# A nanobody against an anti-sigma factor antagonist from Tissierellia

Target, the anti-sigma factor antagonist: MDVIKKDGIFYLSGEFDIFHAGNVESKIMEDYDKKSDLILDFSGVTFMDSTGLGILISMLKELEEDGNTILVKNATKRIKKVFEITELDKVFGIND

Starting nanobody: DVQLQESGGGLVQAGGSLRLSCAASGSVDSLQGMGWWRQAPGKEREFVARIRTNGDYILADSVKGRFTISIDSAENTLALQMNRLKPEDTAVYYCFAVDGERYWGQGTQVTVSS

Computed backbone of the complex, before any changes:
Amino acid sequence: MDVIKKDGIFYLSGEFDIFHAGNVESKIMEDYDKKSDLILDFSGVTFMDSTGLGILISMLKELEEDGNTILVKNATKRIKKVFEITELDKVFGIND
Amino acid sequence: DVQLQESGGGLVQAGGSLRLSCAASGSVDSLQGMGWWRQAPGKEREFVARIRTNGDYILADSVKGRFTISIDSAENTLALQMNRLKPEDTAVYYCFAVDGERYWGQGTQVTVSS
């Protein structure tokens, strides 16, 4: 699981699961500027489990105290379904 | 795109109340939520409150117990009820909306005199 920041967007690739979620959170929060919405590009994310979702929710709660949010972009159809089944698609700005 | 129109600002004495409104129009099919930021003269912008379309909300500590936020999801209209106003609440209040992206209104002035 890799995290690359480019032009204010964090690009995630690989599996966002129990084995990687803590490292992903650390890499994102180290480079996040805390002044704007956190934009995550999921185009390279091939798998996500409840641990990955939990990390997203934990980060969201922290950002929301300062009036910011998390927006998930370019998730694949499979990954969008994970958000939809948990009713988190609107929470993270996932639209058709 | 989303267009936002604020209303309800004005002059009020300390201890008084005001109700701000913000109507969202345009492409609001996937509206996630709406809220308020404010900026006093010579100060940085400050988060005030945010509410999701399902009713979940957050208030900044500085306004908890005094301000109430609500949304009419059928009308895409946001309201901020501001009670027990203080001079330090004097600011331009900016509505925002999130619908895949963040959109901002032009602001409405609230002035609280002592």

Where does the nanobody sit? It covers a patch of the target built from the helix residues Leu60, Glu64, Glu65, Asp66 and Lys90, the strand residues Leu71 and Lys73, and the loop residues Asp37, Gly67, Asn68, Thr69, Val91, Gly93 and Asn95. In the starting design, binder Arg50 and Arg52 form salt bridges with Glu64, and Arg102 forms one with Asp37. Binder residues are numbered sequentially along the chain shown.

The structures and binding outcomes here come from computation, not from measurement. The starting design is the first incumbent, and a design that is predicted to beat the incumbent takes its place.

## 1. Ile58Thr and Asp99Arg

Does the variant with Ile58Thr in CDR2 and Asp99Arg in CDR3 still hold onto the target as well as before?

Yes, and even better, by prediction; it becomes the incumbent. Ile58 rests on target Glu64, while Thr58 rests on Glu65. Residue 99 stays only loosely near Asn95. Elsewhere, Gln32 gains a hydrogen bond to the backbone of Val91 and Arg50 now also lies against Glu64, though Ser30 loses its hydrogen bond to Asn95. A polar threonine probably suits an acidic surface better than isoleucine does, but the two replacements came together and neither can claim the gain.

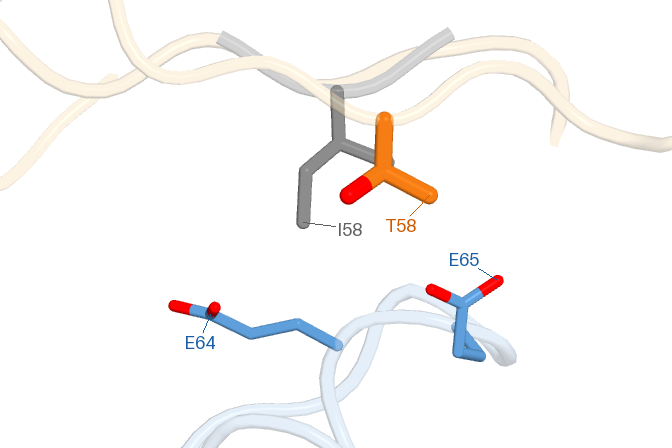
Close-up of Ile58Thr, with the old side chain in gray, the new one in orange and target residues Glu64 and Glu65 in blue. Only one of the repeated predictions is pictured each time, with dashes for its possible hydrogen bonds; a bond that most other predictions lack is treated as absent in the text.

## 2. Arg52Lys and Val98Ile

When you have a moment, how does the variant with Arg52Lys in CDR2 and Val98Ile in CDR3 compare with the incumbent in its predicted affinity for the target?

It is expected to fall short, so the incumbent stays. The contacts do not show why. Lys52 keeps the salt bridge with Glu64, and Ile98 touches Thr69 more firmly than Val98, which only grazes Thr69 and Leu71. Keeping a charge pair and adding contact is evidently not always enough in the model.

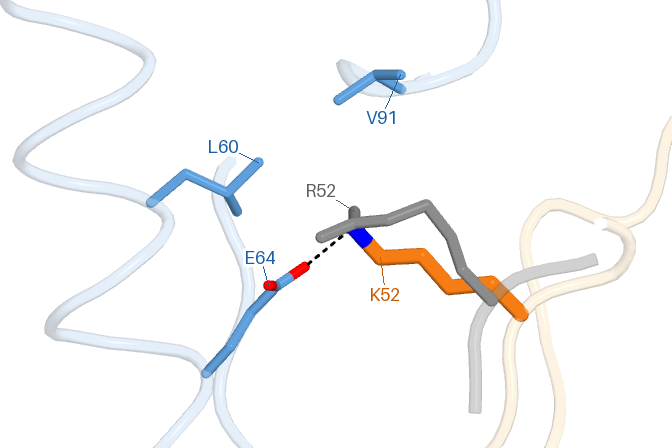
Close-up of Arg52Lys with target residues Leu60, Glu64 and Val91.

## 3. Arg50Lys and Arg99Lys

Is predicted binding to the target enhanced by Arg50Lys in CDR2 together with Arg99Lys in CDR3?

No, it is diminished, and the incumbent is kept. Arg50 both lies against Glu64 and forms a salt bridge with it; Lys50 keeps only the salt bridge. Lys99 loses even the loose approach to Asn95. A new hydrogen bond from the backbone of Asp29 to Lys90 does not make up the difference. Lysine carries the same charge as arginine but has a smaller charged group, which may leave less surface to share with the glutamate.

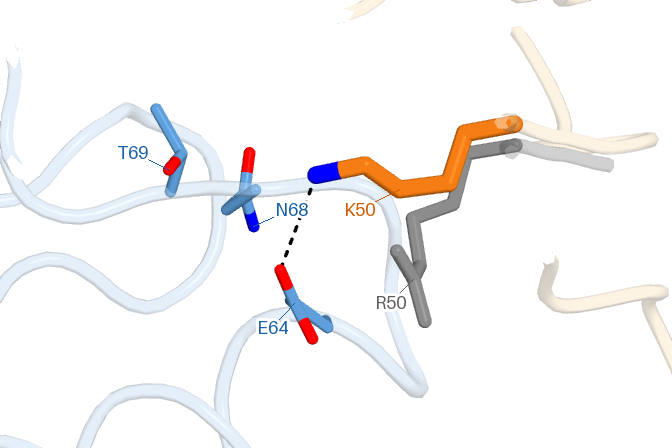
Close-up of Arg50Lys with target residues Glu64, Asn68 and Thr69.

## 4. Ser30Gln, Arg52His, Val98Tyr and Gly100Tyr

Does the variant with Ser30Gln in CDR1, Arg52His in CDR2, and Val98Tyr and Gly100Tyr in CDR3 still hold onto the target as well as before?

No, it is predicted to hold on far less well, and the incumbent remains. The model finds no dependable placement for this variant, so its new contacts cannot be read. At stake are the Arg52 salt bridge with Glu64 and the hydrogen bond from the backbone of Gly100 to Lys73. Two large tyrosines in place of small residues may crowd the CDR3 contact, though the four replacements cannot be separated.

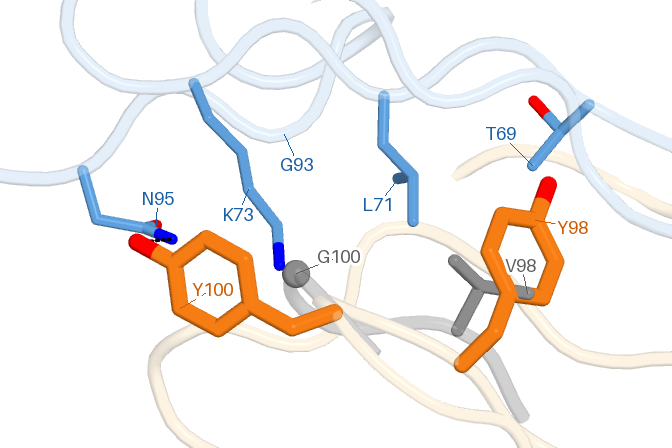
Close-up of Gly100Tyr and Val98Tyr with target residues Thr69, Leu71, Lys73, Gly93 and Asn95.

## 5. Gln32Asn and Arg102His

When you have a moment, how does the variant with Gln32Asn in CDR1 and Arg102His in CDR3 compare with the incumbent in its predicted affinity?

It is expected to fall far short, and the incumbent stays. In the incumbent, the Gln32 side chain hydrogen-bonds to the backbone of Val91 and lies on Gly93, while Arg102 pairs with Asp37 and hydrogen-bonds to the backbone of Gly67. The variant's pose is too uncertain to show what survives. Histidine is usually mostly uncharged at neutral pH, so a weaker attraction to Asp37 is a plausible part of the loss, as is the shorter reach of asparagine.

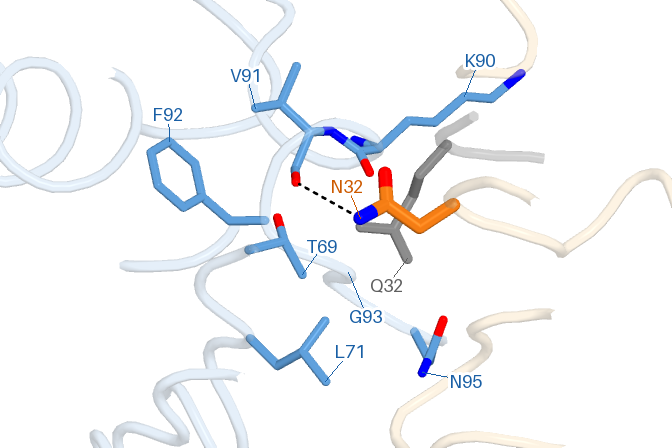
Close-up of Gln32Asn with target residues Thr69, Leu71, Lys90, Val91, Phe92, Gly93 and Asn95.

## 6. Gln32Met, Arg50Lys, Gly100Thr and Arg102Ser

Is predicted binding enhanced by Gln32Met in CDR1, Arg50Lys in CDR2, and Gly100Thr and Arg102Ser in CDR3?

No, it is strongly diminished, and the incumbent is retained. These positions supply the hydrogen bond to Val91, the salt bridge with Glu64, the hydrogen bond to Lys73 and the salt bridge with Asp37, and the model gives no trustworthy pose once all four change. Serine has no charge to offer Asp37, which probably contributes, but the blame cannot be divided.

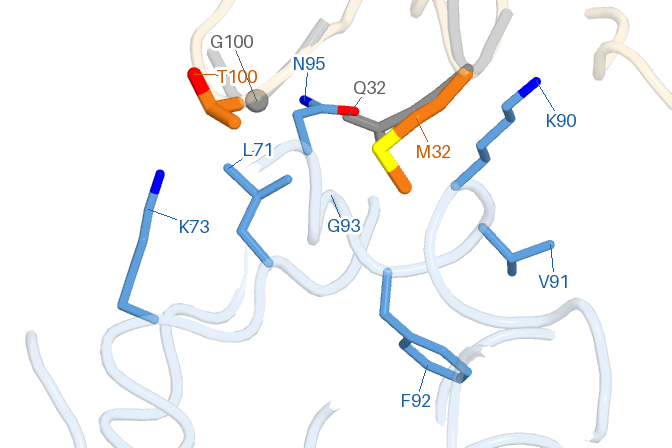
Close-up of Gln32Met and Gly100Thr, laid onto the earlier design's pose, with target residues Leu71, Lys73, Lys90, Val91, Phe92, Gly93 and Asn95.

## 7. Gly100Ser

Does the Gly100Ser variant, with its single replacement in CDR3, still hold onto the target as well as before?

Yes, and even better, by prediction; it becomes the incumbent. The backbone of residue 100 keeps its hydrogen bond to Lys73. Around it, Ser30 regains a hydrogen bond to Asn95, and Gln32 adds one to Thr69 and leans on Val91 while leaving Gly93. With one replacement, the gain belongs to serine. Its side chain is small, so it probably fits without disturbing the backbone contact.

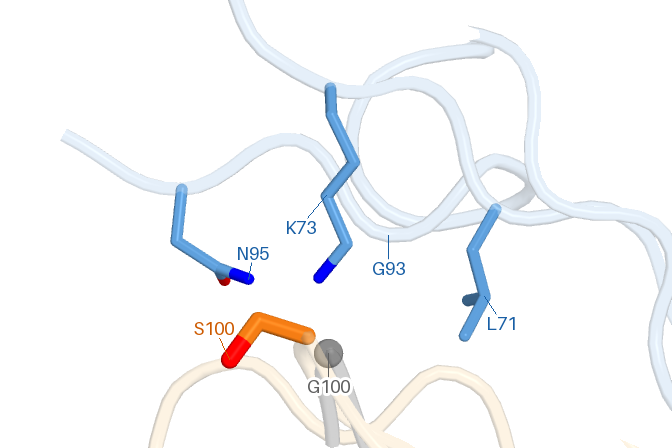
Close-up of Gly100Ser with target residues Leu71, Lys73, Gly93 and Asn95.

## 8. Ser30Arg, Leu31Val, Ser100Lys and Glu101Ile

When you have a moment, how does the variant with Ser30Arg and Leu31Val in CDR1, and Ser100Lys and Glu101Ile in CDR3, compare with the incumbent in its predicted affinity?

It is expected to fall far short, and the incumbent stays. Ser30 had its hydrogen bond to Asn95 and Ser100 its backbone bond to Lys73; Leu31 and Glu101 made only slight contact. No reliable pose replaces that arrangement. The new positive charges arrive near target Lys90 and Lys73, so repulsion is a likely contributor, though not an isolated one.

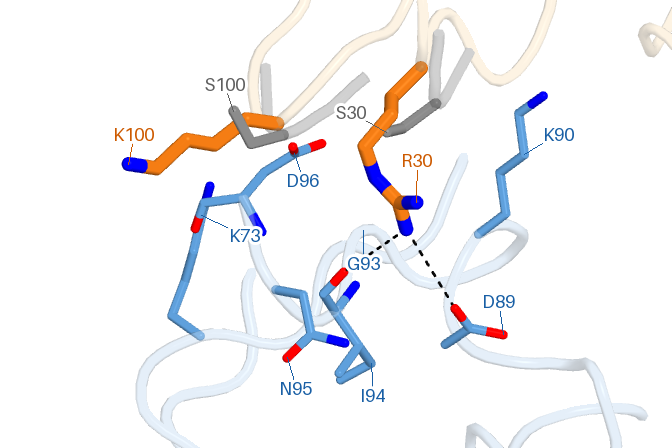
Close-up of Ser30Arg and Ser100Lys with target residues Lys73, Asp89, Lys90, Gly93, Ile94, Asn95 and Asp96.

## 9. Asp29Ser, Ser30Asp, Gly33Leu and Gly55Asp

Is predicted binding enhanced by Asp29Ser, Ser30Asp and Gly33Leu in CDR1 together with Gly55Asp in CDR2?

Yes, it is enhanced, and this design becomes the incumbent. Asp30 gives up the hydrogen bond to Asn95 and settles against Lys90, where its negative charge should be welcome. Leu33 reaches Thr69, which Gly33 did not, and Val98 now rests there too. Gln32 drops its hydrogen bonds to Thr69 and Val91 but lies on Lys90 as well as Val91. Asp56 no longer sits close to the like-charged Glu64. Ser29 and Asp55 make no lasting contact, and the gain belongs to the group.

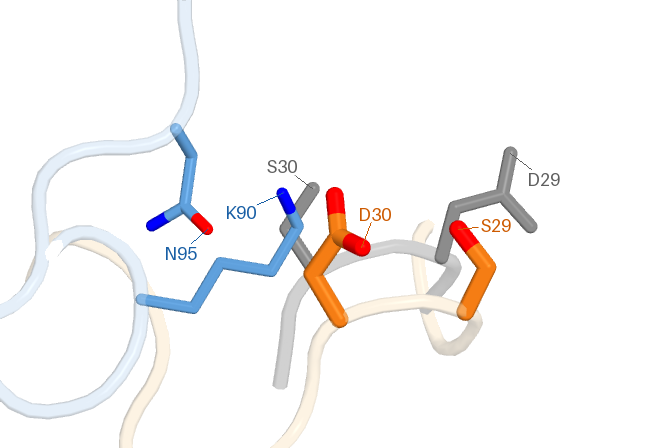
Close-up of Ser30Asp and Asp29Ser with target residues Lys90 and Asn95.

## 10. Asp30Gln, Thr58Ile, Ser100Thr and Arg102Ala

Does the variant with Asp30Gln in CDR1, Thr58Ile in CDR2, and Ser100Thr and Arg102Ala in CDR3 still hold onto the target as well as before?

No, it is predicted to hold on far less well, and the incumbent remains. The old contacts were Asp30 on Lys90, Thr58 on Glu65, the backbone of Ser100 to Lys73, and Arg102 with Asp37 and Gly67. The variant has no pose firm enough to compare. Alanine cannot pair with Asp37, and glutamine brings no charge to Lys90; both losses may matter.

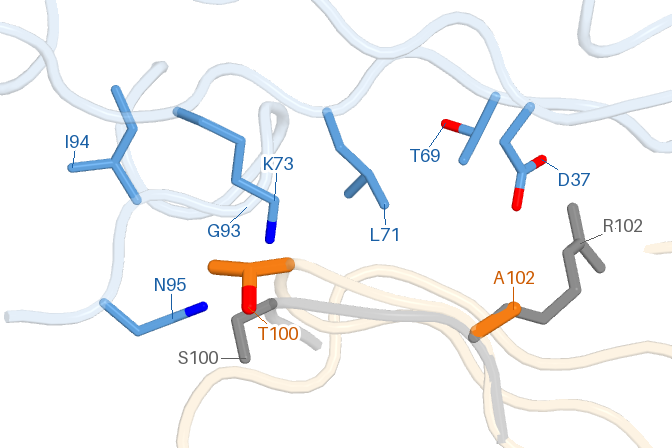
Close-up of Arg102Ala and Ser100Thr, laid onto the earlier design's pose, with target residues Asp37, Thr69, Leu71, Lys73, Gly93, Ile94 and Asn95.

## 11. Asp30Arg, Leu33Tyr, Arg99Tyr and Arg102Leu

When you have a moment, how does the variant with Asp30Arg and Leu33Tyr in CDR1, and Arg99Tyr and Arg102Leu in CDR3, compare with the incumbent in its predicted affinity?

It is expected to fall far short, and the incumbent stays. It alters the contacts of Asp30 with Lys90, Leu33 with Thr69, Arg99 with Asn95, and Arg102 with Asp37 and Gly67, and the model cannot place the result with assurance. Arg30 would put like charge near Lys90, and Leu102 leaves Asp37 without its partner, so lost charge matching is a reasonable inference.

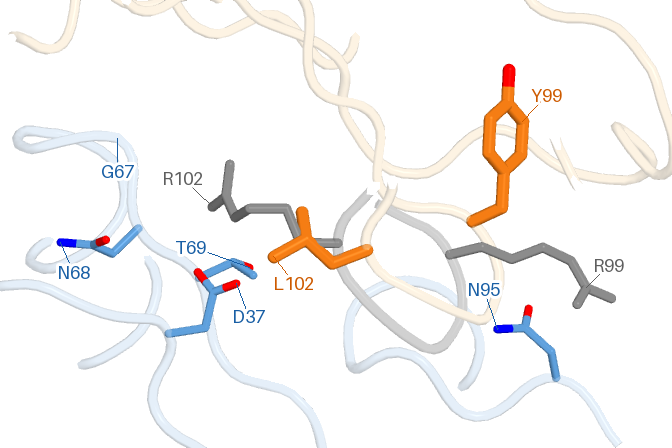
Close-up of Arg102Leu and Arg99Tyr, laid onto the earlier design's pose, with target residues Asp37, Gly67, Asn68, Thr69 and Asn95.

## 12. Asp30Ser, Leu33Ser, Ser100Gly and Arg102Lys

Is predicted binding enhanced by Asp30Ser and Leu33Ser in CDR1 together with Ser100Gly and Arg102Lys in CDR3?

No, it is strongly diminished, and the incumbent is kept. Here the contacts can be read. Lys102 keeps the salt bridge with Asp37 and the hydrogen bond to the backbone of Gly67, and even adds one to Asn68. But the nanobody shifts on the target: Ser30 and Ser33 lose their contacts, Gly100 loses the bond to Lys73, Arg50 loses its salt bridge with Glu64, and Gln32 and Arg99 leave Lys90 and Asn95. Glu101 gains contact with Leu71. The small serines probably cannot replace what Asp30 and Leu33 supplied.

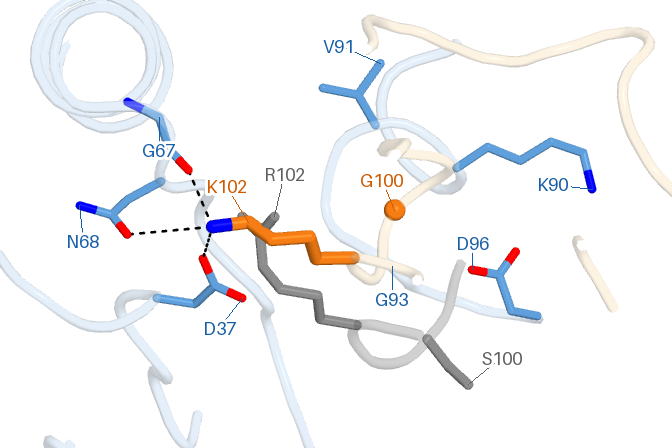
Close-up of Arg102Lys and Ser100Gly with target residues Asp37, Gly67, Asn68, Lys90, Val91, Gly93 and Asp96.

## 13. Asn54Glu

Does the Asn54Glu variant, changed only in CDR2, still hold onto the target as well as before?

Yes, about as well, by prediction; the incumbent stays. Neither Asn54 nor Glu54 makes a lasting contact with the target, which fits the flat result. Asp56 does drift back near the like-charged Glu64, with no clear predicted cost.

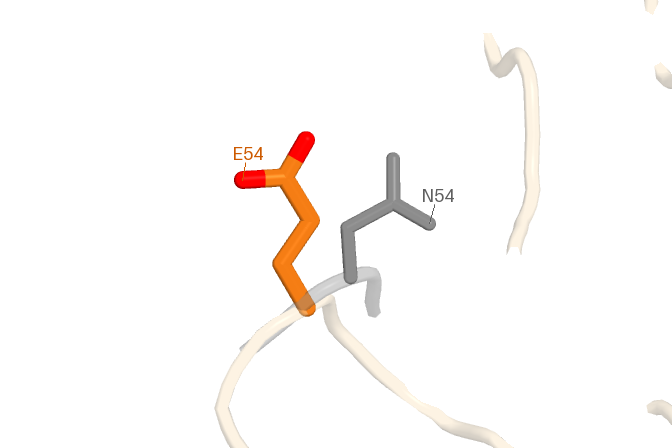
Close-up of Asn54Glu, with no target residue close enough to be drawn.

## 14. Gln32Asp, Arg52Glu, Glu101Tyr and Arg102Ser

When you have a moment, how does the variant with Gln32Asp in CDR1, Arg52Glu in CDR2, and Glu101Tyr and Arg102Ser in CDR3 compare with the incumbent in its predicted affinity?

It is expected to fall far short, and the incumbent stays. Gln32 lay on Lys90 and Val91, Arg52 paired with Glu64, Glu101 brushed Leu71, and Arg102 held Asp37 and Gly67. No dependable pose remains. Glu52 would turn an attraction to Glu64 into a repulsion, a likely but unisolated contributor.

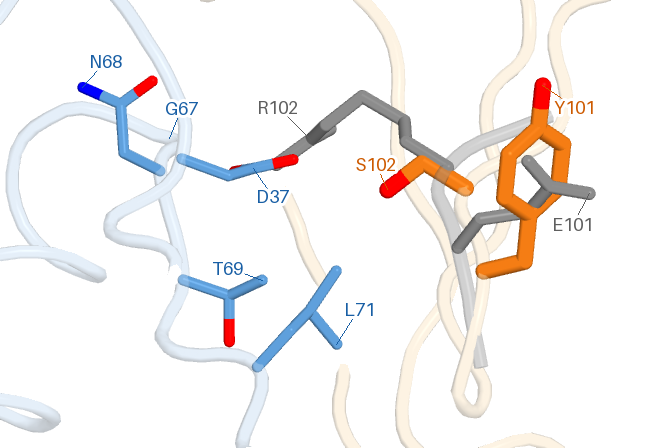
Close-up of Arg102Ser and Glu101Tyr, laid onto the earlier design's pose, with target residues Asp37, Gly67, Asn68, Thr69 and Leu71.

## 15. Asp56Asn

Is predicted binding enhanced by the single CDR2 replacement Asp56Asn?

No, it is essentially unaltered, and the incumbent stays. Asp56 makes no lasting contact with the target, and neither does Asn56. Removing a negative charge at this spot therefore appears to matter little.

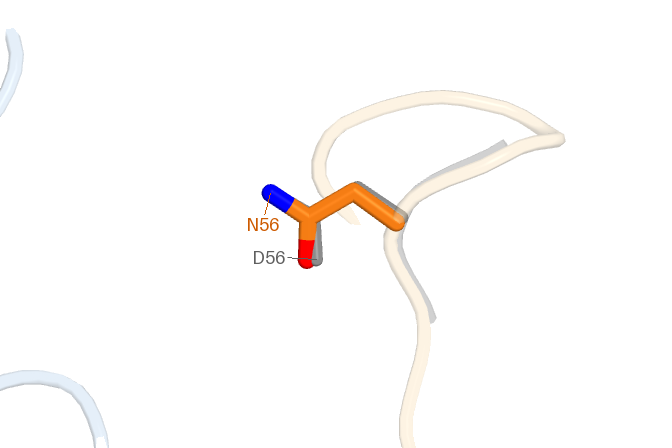
Close-up of Asp56Asn, with no target residue close enough to be drawn.

## 16. Asn54Glu and Tyr57Phe

Does the variant with Asn54Glu and Tyr57Phe, both in CDR2, still hold onto the target as well as before?

Yes, about as well, by prediction, and the incumbent remains. Both positions lack steady contact before and after. Asp56 again comes near Glu64. Phenylalanine keeps tyrosine's aromatic ring and loses only its hydroxyl, a modest change away from the target.

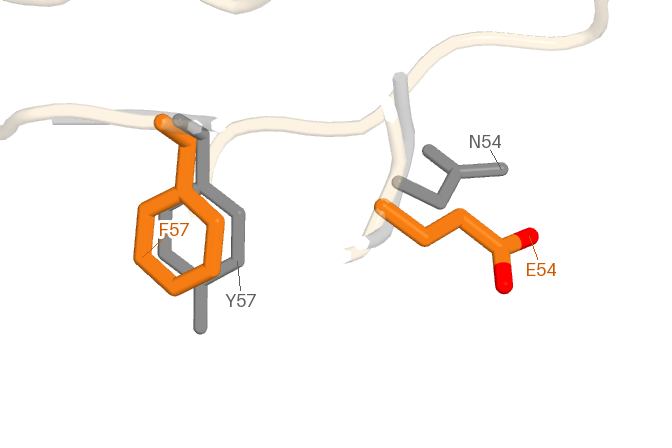
Close-up of Asn54Glu and Tyr57Phe, with no target residue close enough to be drawn.

## 17. Leu33Asp, Arg52Asn, Val98Met and Glu101Ser

When you have a moment, how does the variant with Leu33Asp in CDR1, Arg52Asn in CDR2, and Val98Met and Glu101Ser in CDR3 compare with the incumbent in its predicted affinity?

It is expected to fall far short, and the incumbent stays. Leu33 and Val98 both rested on Thr69, Arg52 paired with Glu64, and Glu101 brushed Leu71. The variant's pose is too unsure to read. Asparagine has no charge to offer Glu64, which probably hurts, but four replacements share the result.

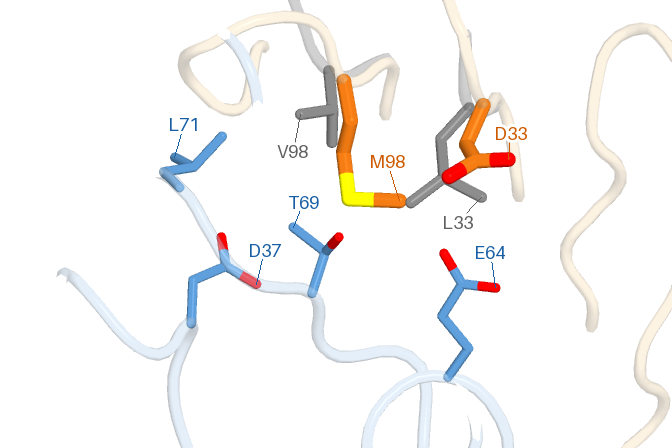
Close-up of Val98Met and Leu33Asp, laid onto the earlier design's pose, with target residues Asp37, Glu64, Thr69 and Leu71.

## What does this target want from a binder?

The best design overall is the one from the ninth trial, predicted to bind far better than the start.

Final nanobody: DVQLQESGGGLVQAGGSLRLSCAASGSVSDLQLMGWWRQAPGKEREFVARIRTNDDYTLADSVKGRFTISIDSAENTLALQMNRLKPEDTAVYYCFAVRSERYWGQGTQVTVSS

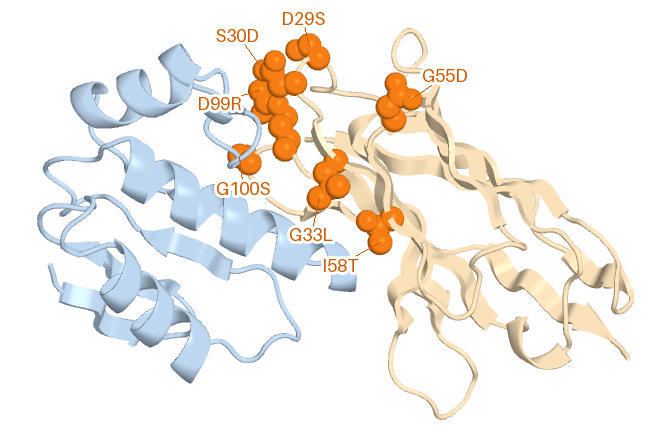
The whole final complex, with the target in pale blue, the binder in pale orange and the side chains that differ from the start as orange spheres.

The predictions favor positive charge facing the target's acids. Arg50 and Arg52 meet Glu64, and Arg102 meets Asp37. Every design that replaced one of them fell, even when lysine kept the salt bridge, though always alongside other replacements. Arginine is the safer choice.

Near Lys90, the predictions favor Asp30; glutamine, arginine and serine there all appeared in losing groups. Gln32 is best kept, since asparagine, methionine and aspartate fared likewise. Leu33 and Val98 suit Thr69, and no substitute for either has done better. Thr58 beside Glu65 and Arg99 beside Asn95 belong to the best design, but neither was tested alone.

Position 100 gives the clearest lesson: serine beats glycine on its own, with the backbone bond to Lys73 intact. Tyrosine, threonine and lysine there came only in losing groups, so bulk and added positive charge are best avoided.

Positions 54, 56 and 57 point away from steady contact and tolerate the changes tried, so they offer freedom but little predicted gain. Trp37 and Phe47, which rest on Gly67 with Phe47 also touching Asp66, were never varied; keeping them is simply the cautious choice.